# Editing a minibinder against NIF3

The target was NGG1p interacting factor NIF3.

Target sequence: MTELHALVIYSPRTHTEQVLAAIGDAGAGRIGNYSHCSFTTPGTGRFTPEAGARPFLGSTGTPEEVAEDRIECVVEEPLLPRVVAALRAAHPYEEPAFMSWRVEGWRPGPDSNRTG

Starting binder sequence: MSEELSKRILEILEKGVKNNDYGELKRNLGEVFREDIKGASVEEAIKLLAEARRRAKKEGLEIIFKAAISFEVNVYFSETDPEALRRLQEELRR

All structures and effects on binding described here came from computational prediction, and none was measured in a laboratory.

## Step 1: Tyrosine 22 to phenylalanine, alanine 67 to leucine

The starting binder was the first template, meaning the best design so far, on which edits were made. It had no reliable pose on the target, so its Tyr22 in helix 2 and Ala67 in helix 4 had no assignable contacts. Removing the tyrosine hydroxyl while enlarging the alanine hurt predicted binding. The pose remained uncertain, and the template was kept.

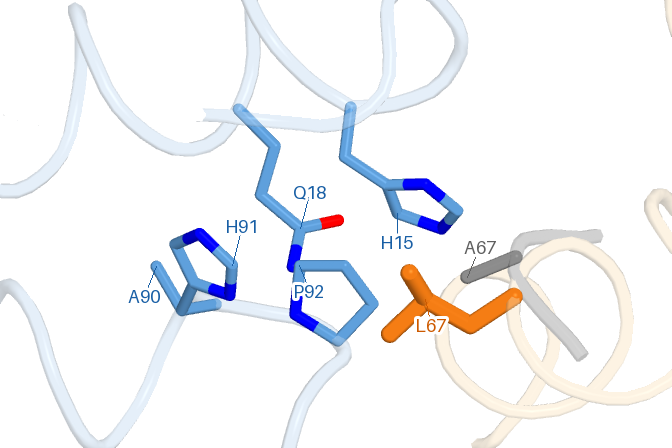
Alanine 67 to leucine, with the old binder laid onto the new pose, the old side chain in gray, the new in orange, and target His15, Gln18, Ala90, His91 and Pro92 in blue. Each close-up shows one of several predicted models, with close polar atoms joined by dashes; the description keeps to bonds found in a majority of the models.

## Step 2: Alanine 68 to isoleucine

Binder Ala68, in helix 4, also had no known partner. Relative to the template, a bulkier isoleucine weakened the computed association. No trustworthy pose emerged to explain why, and the edit was dropped.

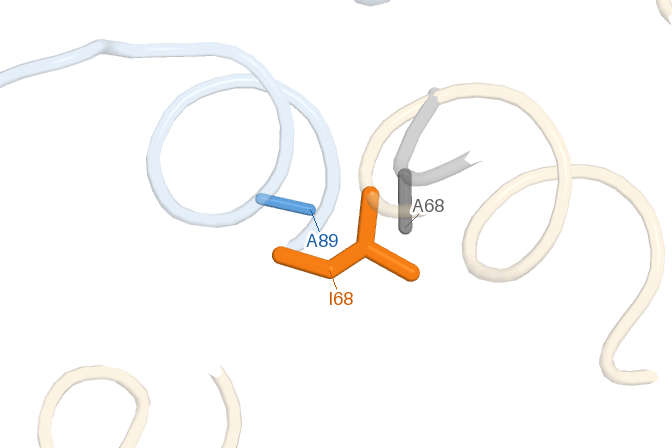
Alanine 68 to isoleucine, shown with target Ala89.

## Step 3: Tyrosine 22 to isoleucine, alanine 67 to leucine

Binder Tyr22 and Ala67, their contacts still undefined, both received branched aliphatic side chains. This pair seemed unfavorable to predicted binding and was discarded. The binder found no settled position, and the effects of the two edits could not be separated.

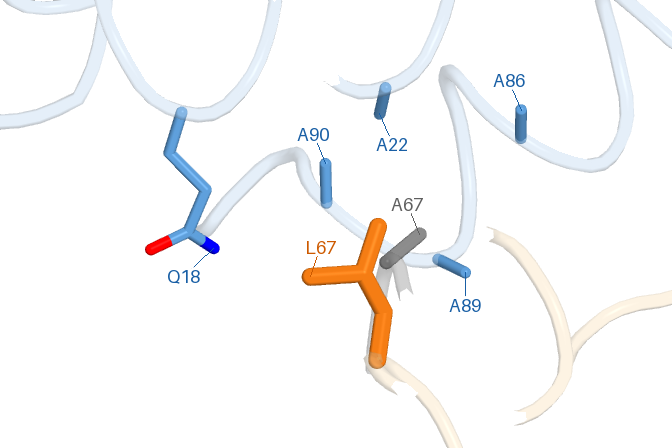
Alanine 67 to leucine, shown with target Gln18, Ala22, Ala86, Ala89 and Ala90.

## Step 4: Asparagine 20 to aspartate, lysine 26 to isoleucine

Neither the binder's loop residue Asn20 nor Lys26 in helix 2 had established contacts. When these edits went in, adding a negative charge and removing a positive one, predicted affinity fell. The placement stayed too doubtful to suggest a cause, and neither was kept.

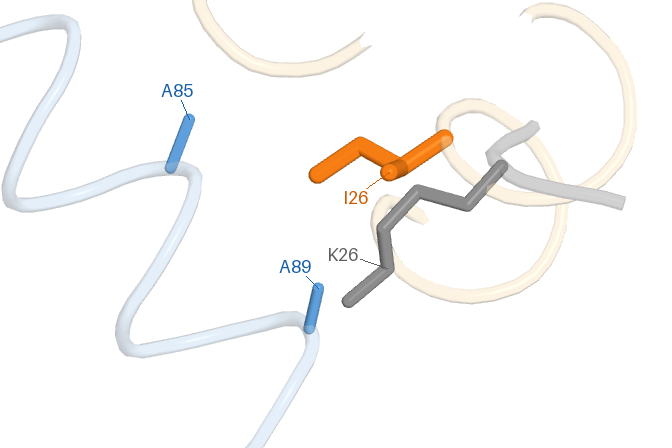
Lysine 26 to isoleucine, with target Ala85 and Ala89 and the old binder laid onto the new pose.

## Step 5: Asparagine 20 to tryptophan

This step concerned binder Asn20 alone, still without an identified partner. Placing a large aromatic ring in this loop hurt modelled binding. The complex remained poorly defined, and asparagine stayed.

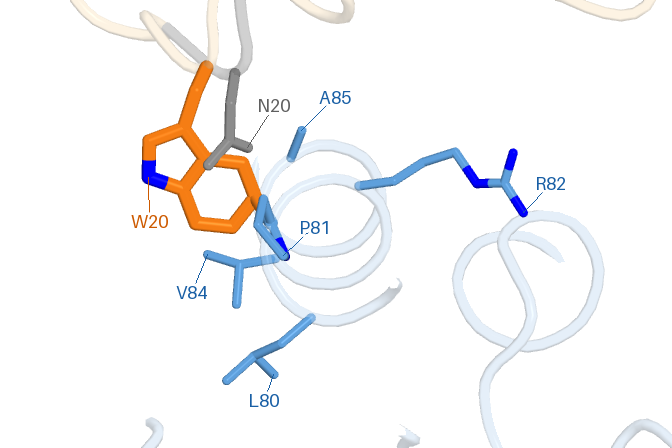
Asparagine 20 to tryptophan, with target Leu80, Pro81, Arg82, Val84 and Ala85 and the old binder overlaid on the new pose.

## Step 6: Glycine 30 to tryptophan, isoleucine 64 to methionine

Binder Gly30 in helix 2 and Ile64 in helix 4 had no dependable contacts. Relative to the template, a bulky tryptophan and a flexible methionine together weakened the predicted association. They produced no interpretable interface and were set aside.

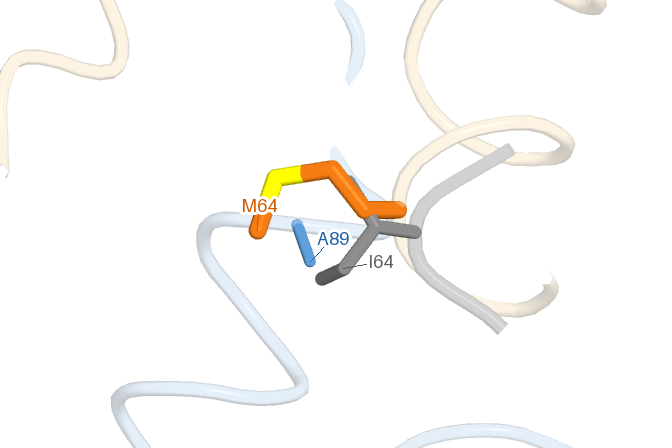
Isoleucine 64 to methionine, with target Ala89 and the old binder overlaid on the new pose.

## Step 7: Glycine 23 to asparagine, alanine 68 to leucine

Two small binder residues without known partners, Gly23 in helix 2 and Ala68 in helix 4, were enlarged. In the template, the combination appeared unfavorable to computed binding. The pose was again unresolved, and both edits were dropped.

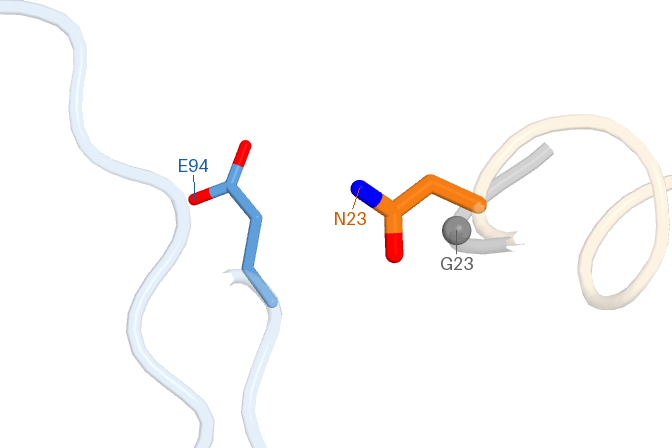
Glycine 23 to asparagine, shown with target Glu94.

## Step 8: Lysine 26 to tryptophan

Binder Lys26 still had no assignable contacts. When tryptophan replaced its flexible, charged side chain, predicted affinity fell. No credible pose was available to explain the loss, and lysine was retained.

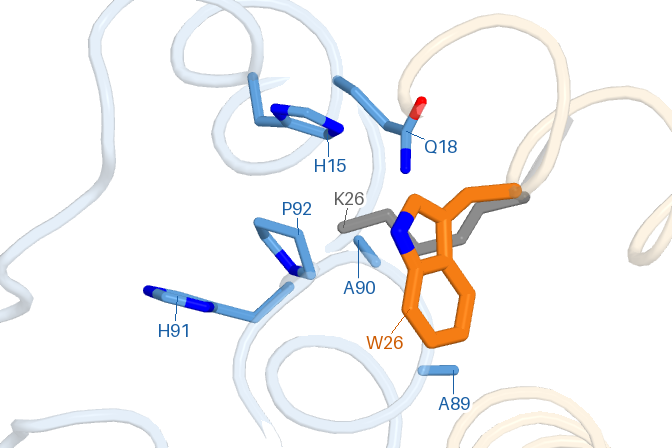
Lysine 26 to tryptophan, with target His15, Gln18 and Ala89 through Pro92 and the old binder laid onto the new pose.

## Step 9: Phenylalanine 71 to leucine

Next came binder Phe71 in helix 4, whose partners were likewise unknown. Changing it to leucine helped predicted binding, and this design became the template.

The binder now took a well-defined pose, with Leu71 resting against target Ala90 and Pro92. Those residues offer a compact nonpolar surface, which leucine probably fitted better than a larger, rigid ring.

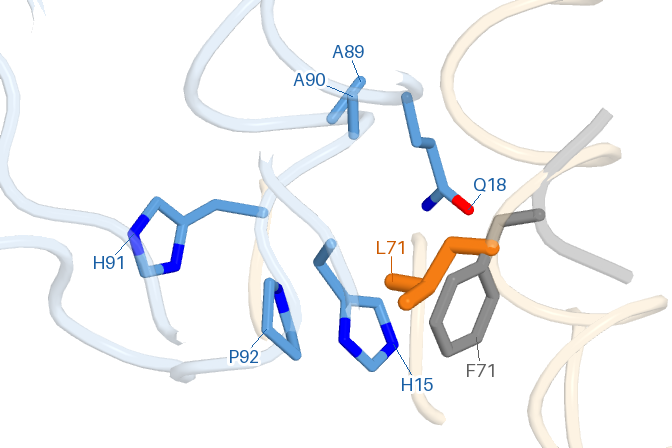
Phenylalanine 71 to leucine, shown with target His15, Gln18 and Ala89 through Pro92.

## Step 10: Leucine 71 to threonine

Binder Leu71 lay against target Ala90 and Pro92. Relative to the template, threonine weakened the modelled association, so leucine stayed. The pose became uncertain again, perhaps because threonine was too short and polar to cover that surface.

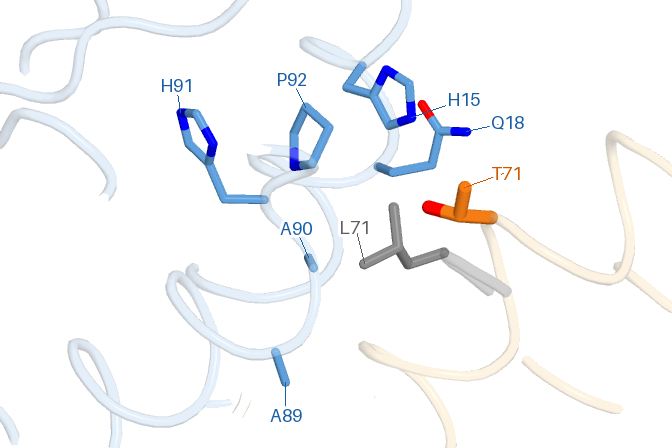
Leucine 71 to threonine, shown with target His15, Gln18 and Ala89 through Pro92.

## Step 11: Tyrosine 22 to valine

Binder Tyr22 covered Ala85, Arg88 and Ala89 on a target helix. Valine in its place seemed strongly unfavorable to predicted binding and was rejected.

The binder lost its defined pose. A tyrosine ring can span alanine methyl groups and the aliphatic stem of an arginine, and valine probably lacked the reach to do so.

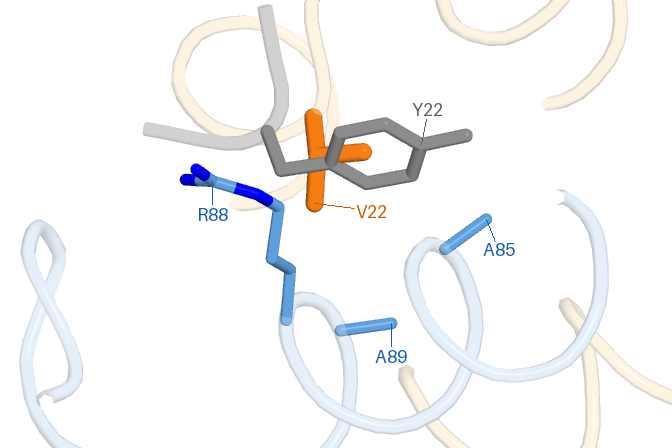
Tyrosine 22 to valine, shown with target Ala85, Arg88 and Ala89.

## Step 12: Methionine 1 to glycine

Met1, at the binder's amino terminus, made no lasting contact with the target. When glycine was put there, predicted affinity rose, and the edit was carried forward.

Gly1 had no persistent partner either, but binder Lys66 gained a salt bridge to target Asp25. That pairing may have contributed, although the contacts did not explain how a terminal edit would produce it.

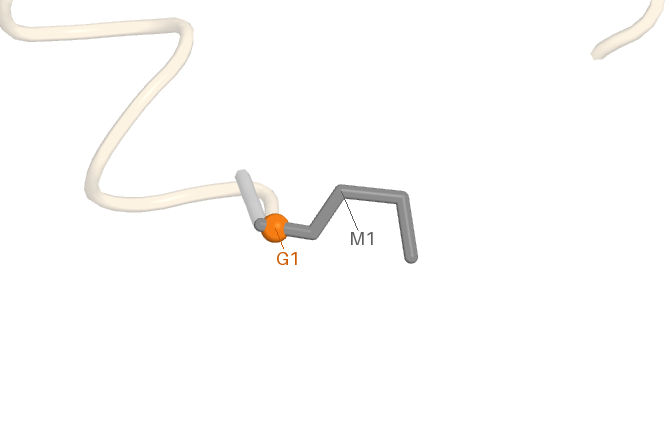
Methionine 1 to glycine, with no target residue near enough to be drawn.

## Step 13: Leucine 71 to valine

This step returned to binder Leu71 and its packing against target Ala90 and Pro92. Shortening it to valine hurt predicted binding, and the template stood.

Val71 touched target Gln18 and Ala90 but no longer Pro92. Binder Ala67 also lost its packing with target Ala89 and Ala90, and binder Asn74 its hydrogen bond to target Gln18. Nonpolar character alone was apparently insufficient without leucine's length and shape.

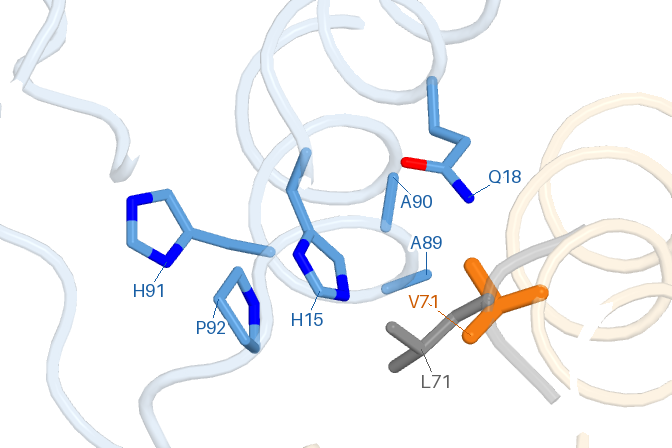
Leucine 71 to valine, shown with target His15, Gln18 and Ala89 through Pro92.

## Step 14: Valine 75 to asparagine, tyrosine 76 to valine

Neither Val75 nor Tyr76, in binder helix 4, engaged the target consistently. Relative to the template, the paired edits strengthened the computed association, and both were adopted.

Asn75 grazed target His15, while Val76 found no regular partner. An amide may suit the polar histidine ring, but so faint a contact explained little, and neither edit could be credited alone.

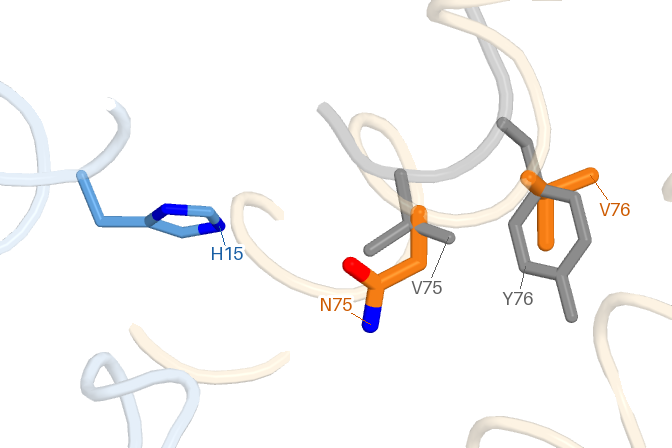
Valine 75 to asparagine and tyrosine 76 to valine, shown with target His15.

## Step 15: Arginine 27 to lysine, isoleucine 64 to glutamine

Arg27, in binder helix 2, formed a salt bridge with target Glu94 and lay against target Arg54 despite their like charges. Binder Ile64 packed against target Ala85. The two edits together appeared highly unfavorable to predicted binding and were discarded.

No reliable pose survived. Lysine kept the charge but lacked the flat guanidinium group that can stack on another arginine, while glutamine brought polarity to a nonpolar contact. Either change, or both, could have been responsible.

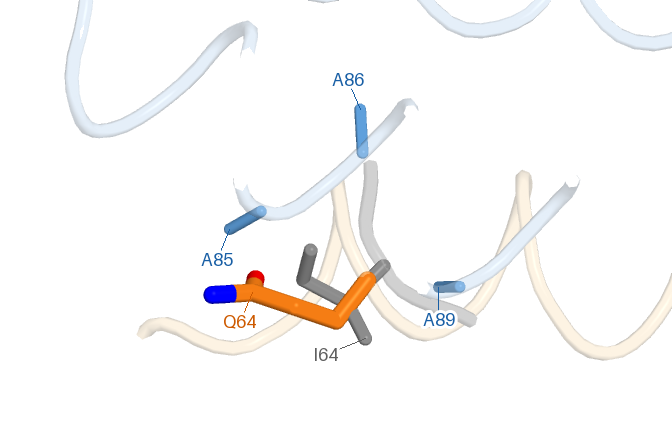
Isoleucine 64 to glutamine, shown with target Ala85, Ala86 and Ala89.

## Step 16: Leucine 71 to tryptophan

Binder Leu71 still sat on target Ala90 and Pro92. When tryptophan took its place, predicted affinity fell sharply, and leucine was retained.

Trp71 leaned on target His15 and Gln18 instead. Binder Ala67 traded target Ala89 for Ala86, and binder Asn20 lost a backbone hydrogen bond to target Arg88. The indole was probably too large for leucine's site and shifted the surrounding interface.

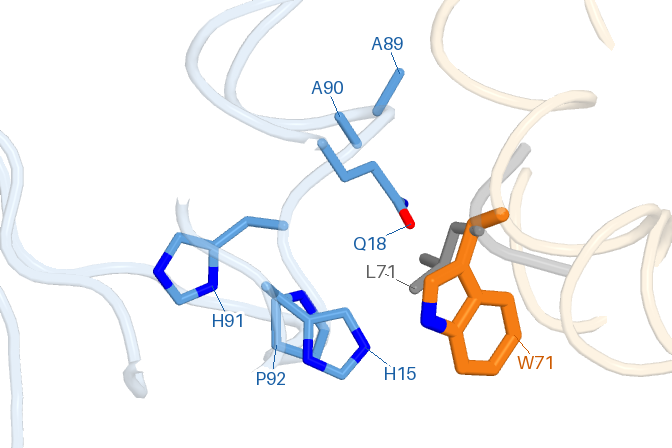
Leucine 71 to tryptophan, shown with target His15, Gln18 and Ala89 through Pro92.

## Step 17: Asparagine 20 to glutamate, asparagine 74 to tyrosine

Two binder asparagines came next. Asn20 hydrogen-bonded to target Arg88, partly through backbone, while Asn74 in helix 4 only brushed target His15 and Gln18. Replacing both helped predicted binding, and the pair entered the template.

Tyr74 packed against target Thr14, His15 and Gln18 and hydrogen-bonded to the Thr14 backbone. Glu20 made only glancing contact with Arg88, despite their opposite charges. Elsewhere, binder Ala67 gained packing with target Ala86, binder Leu71 reached target His91, and binder Asn75 hydrogen-bonded to target His15. The tyrosine's broad ring and polar tip plausibly outweighed the bonds lost at position 20, although neither edit was tested alone.

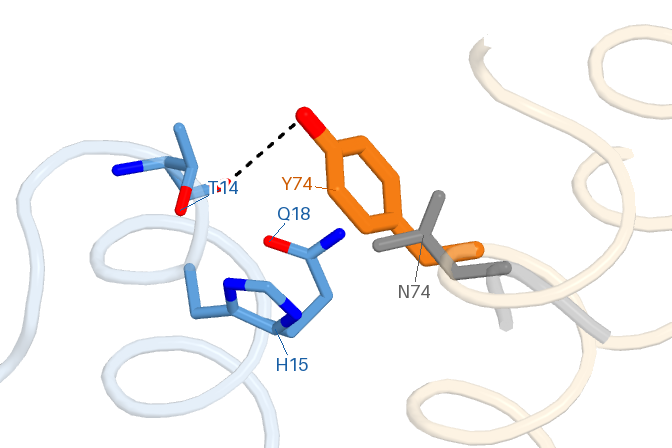
Asparagine 74 to tyrosine, shown with target Thr14, His15 and Gln18.

## Step 18: Aspartate 36 to glutamate

Asp36, in binder helix 2, had no sustained contact with the target. Relative to the template, glutamate greatly weakened the predicted association and was not kept.

Glu36 had no stable partner either, yet binder Arg27 lost its packing with target Arg54, and binder Lys66 its salt bridge to target Asp25. The contacts did not reveal how one added methylene group caused this.

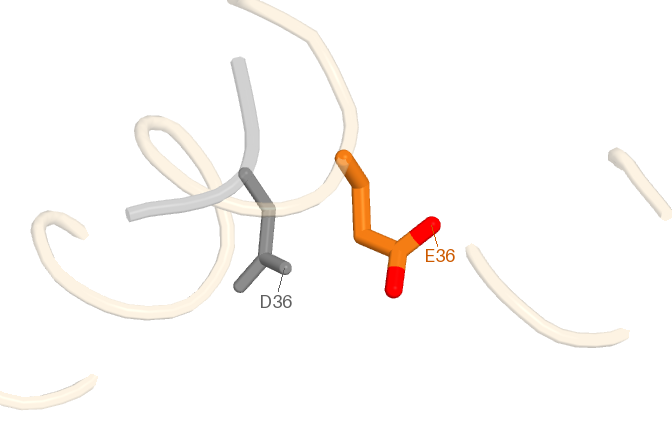
Aspartate 36 to glutamate, with no target residue near enough to be drawn.

## The resulting design and the target's preferences

The best design came from step 17 and was predicted to bind far better than the start, with a confidently modelled interface. It carried Gly1, Glu20, Leu71, Tyr74, Asn75 and Val76.

Final binder sequence: GSEELSKRILEILEKGVKNEDYGELKRNLGEVFREDIKGASVEEAIKLLAEARRRAKKEGLEIIFKAAISLEVYNVFSETDPEALRRLQEELRR

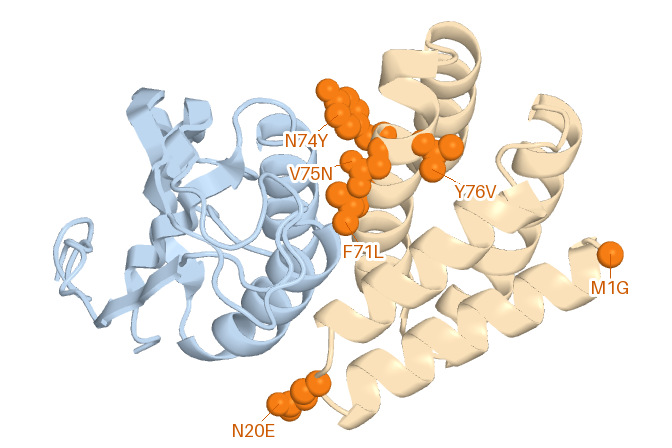
The whole final complex, with the target in pale blue, the binder in pale orange and the side chains that differ from the start as orange spheres.

The predictions favored a binder that covered the target's alanine-rich helical surface with well-sized nonpolar groups. Binder position 71 was the clearest case: leucine, against target Ala90, His91 and Pro92, outperformed both larger aromatic and shorter branched residues. Binder Tyr22 spread its ring over target Ala85, Arg88 and Ala89, and the small binder Ala67 sat against target Ala86, Ala89 and Ala90. Binder Ile63 extended the patch to target Ala26 and Arg82, and binder Ile64 to target Ala85.

Around this patch, the favored design made polar contacts. Binder Lys26 hydrogen-bonded to the target backbone at Arg88, His91 and Tyr93, while binder Arg27 and Lys66 paired with target Glu94 and Asp25, respectively. Binder Tyr74 and Asn75 offered an aromatic ring and hydrogen bonds to the target loop at Thr14 and His15.

The predictions argued against resizing binder Leu71, shrinking Tyr22 to valine, or changing Arg27 to lysine together with Ile64 to glutamine. They also favored keeping binder Asp36, where even a conservative edit without steady target contact was costly.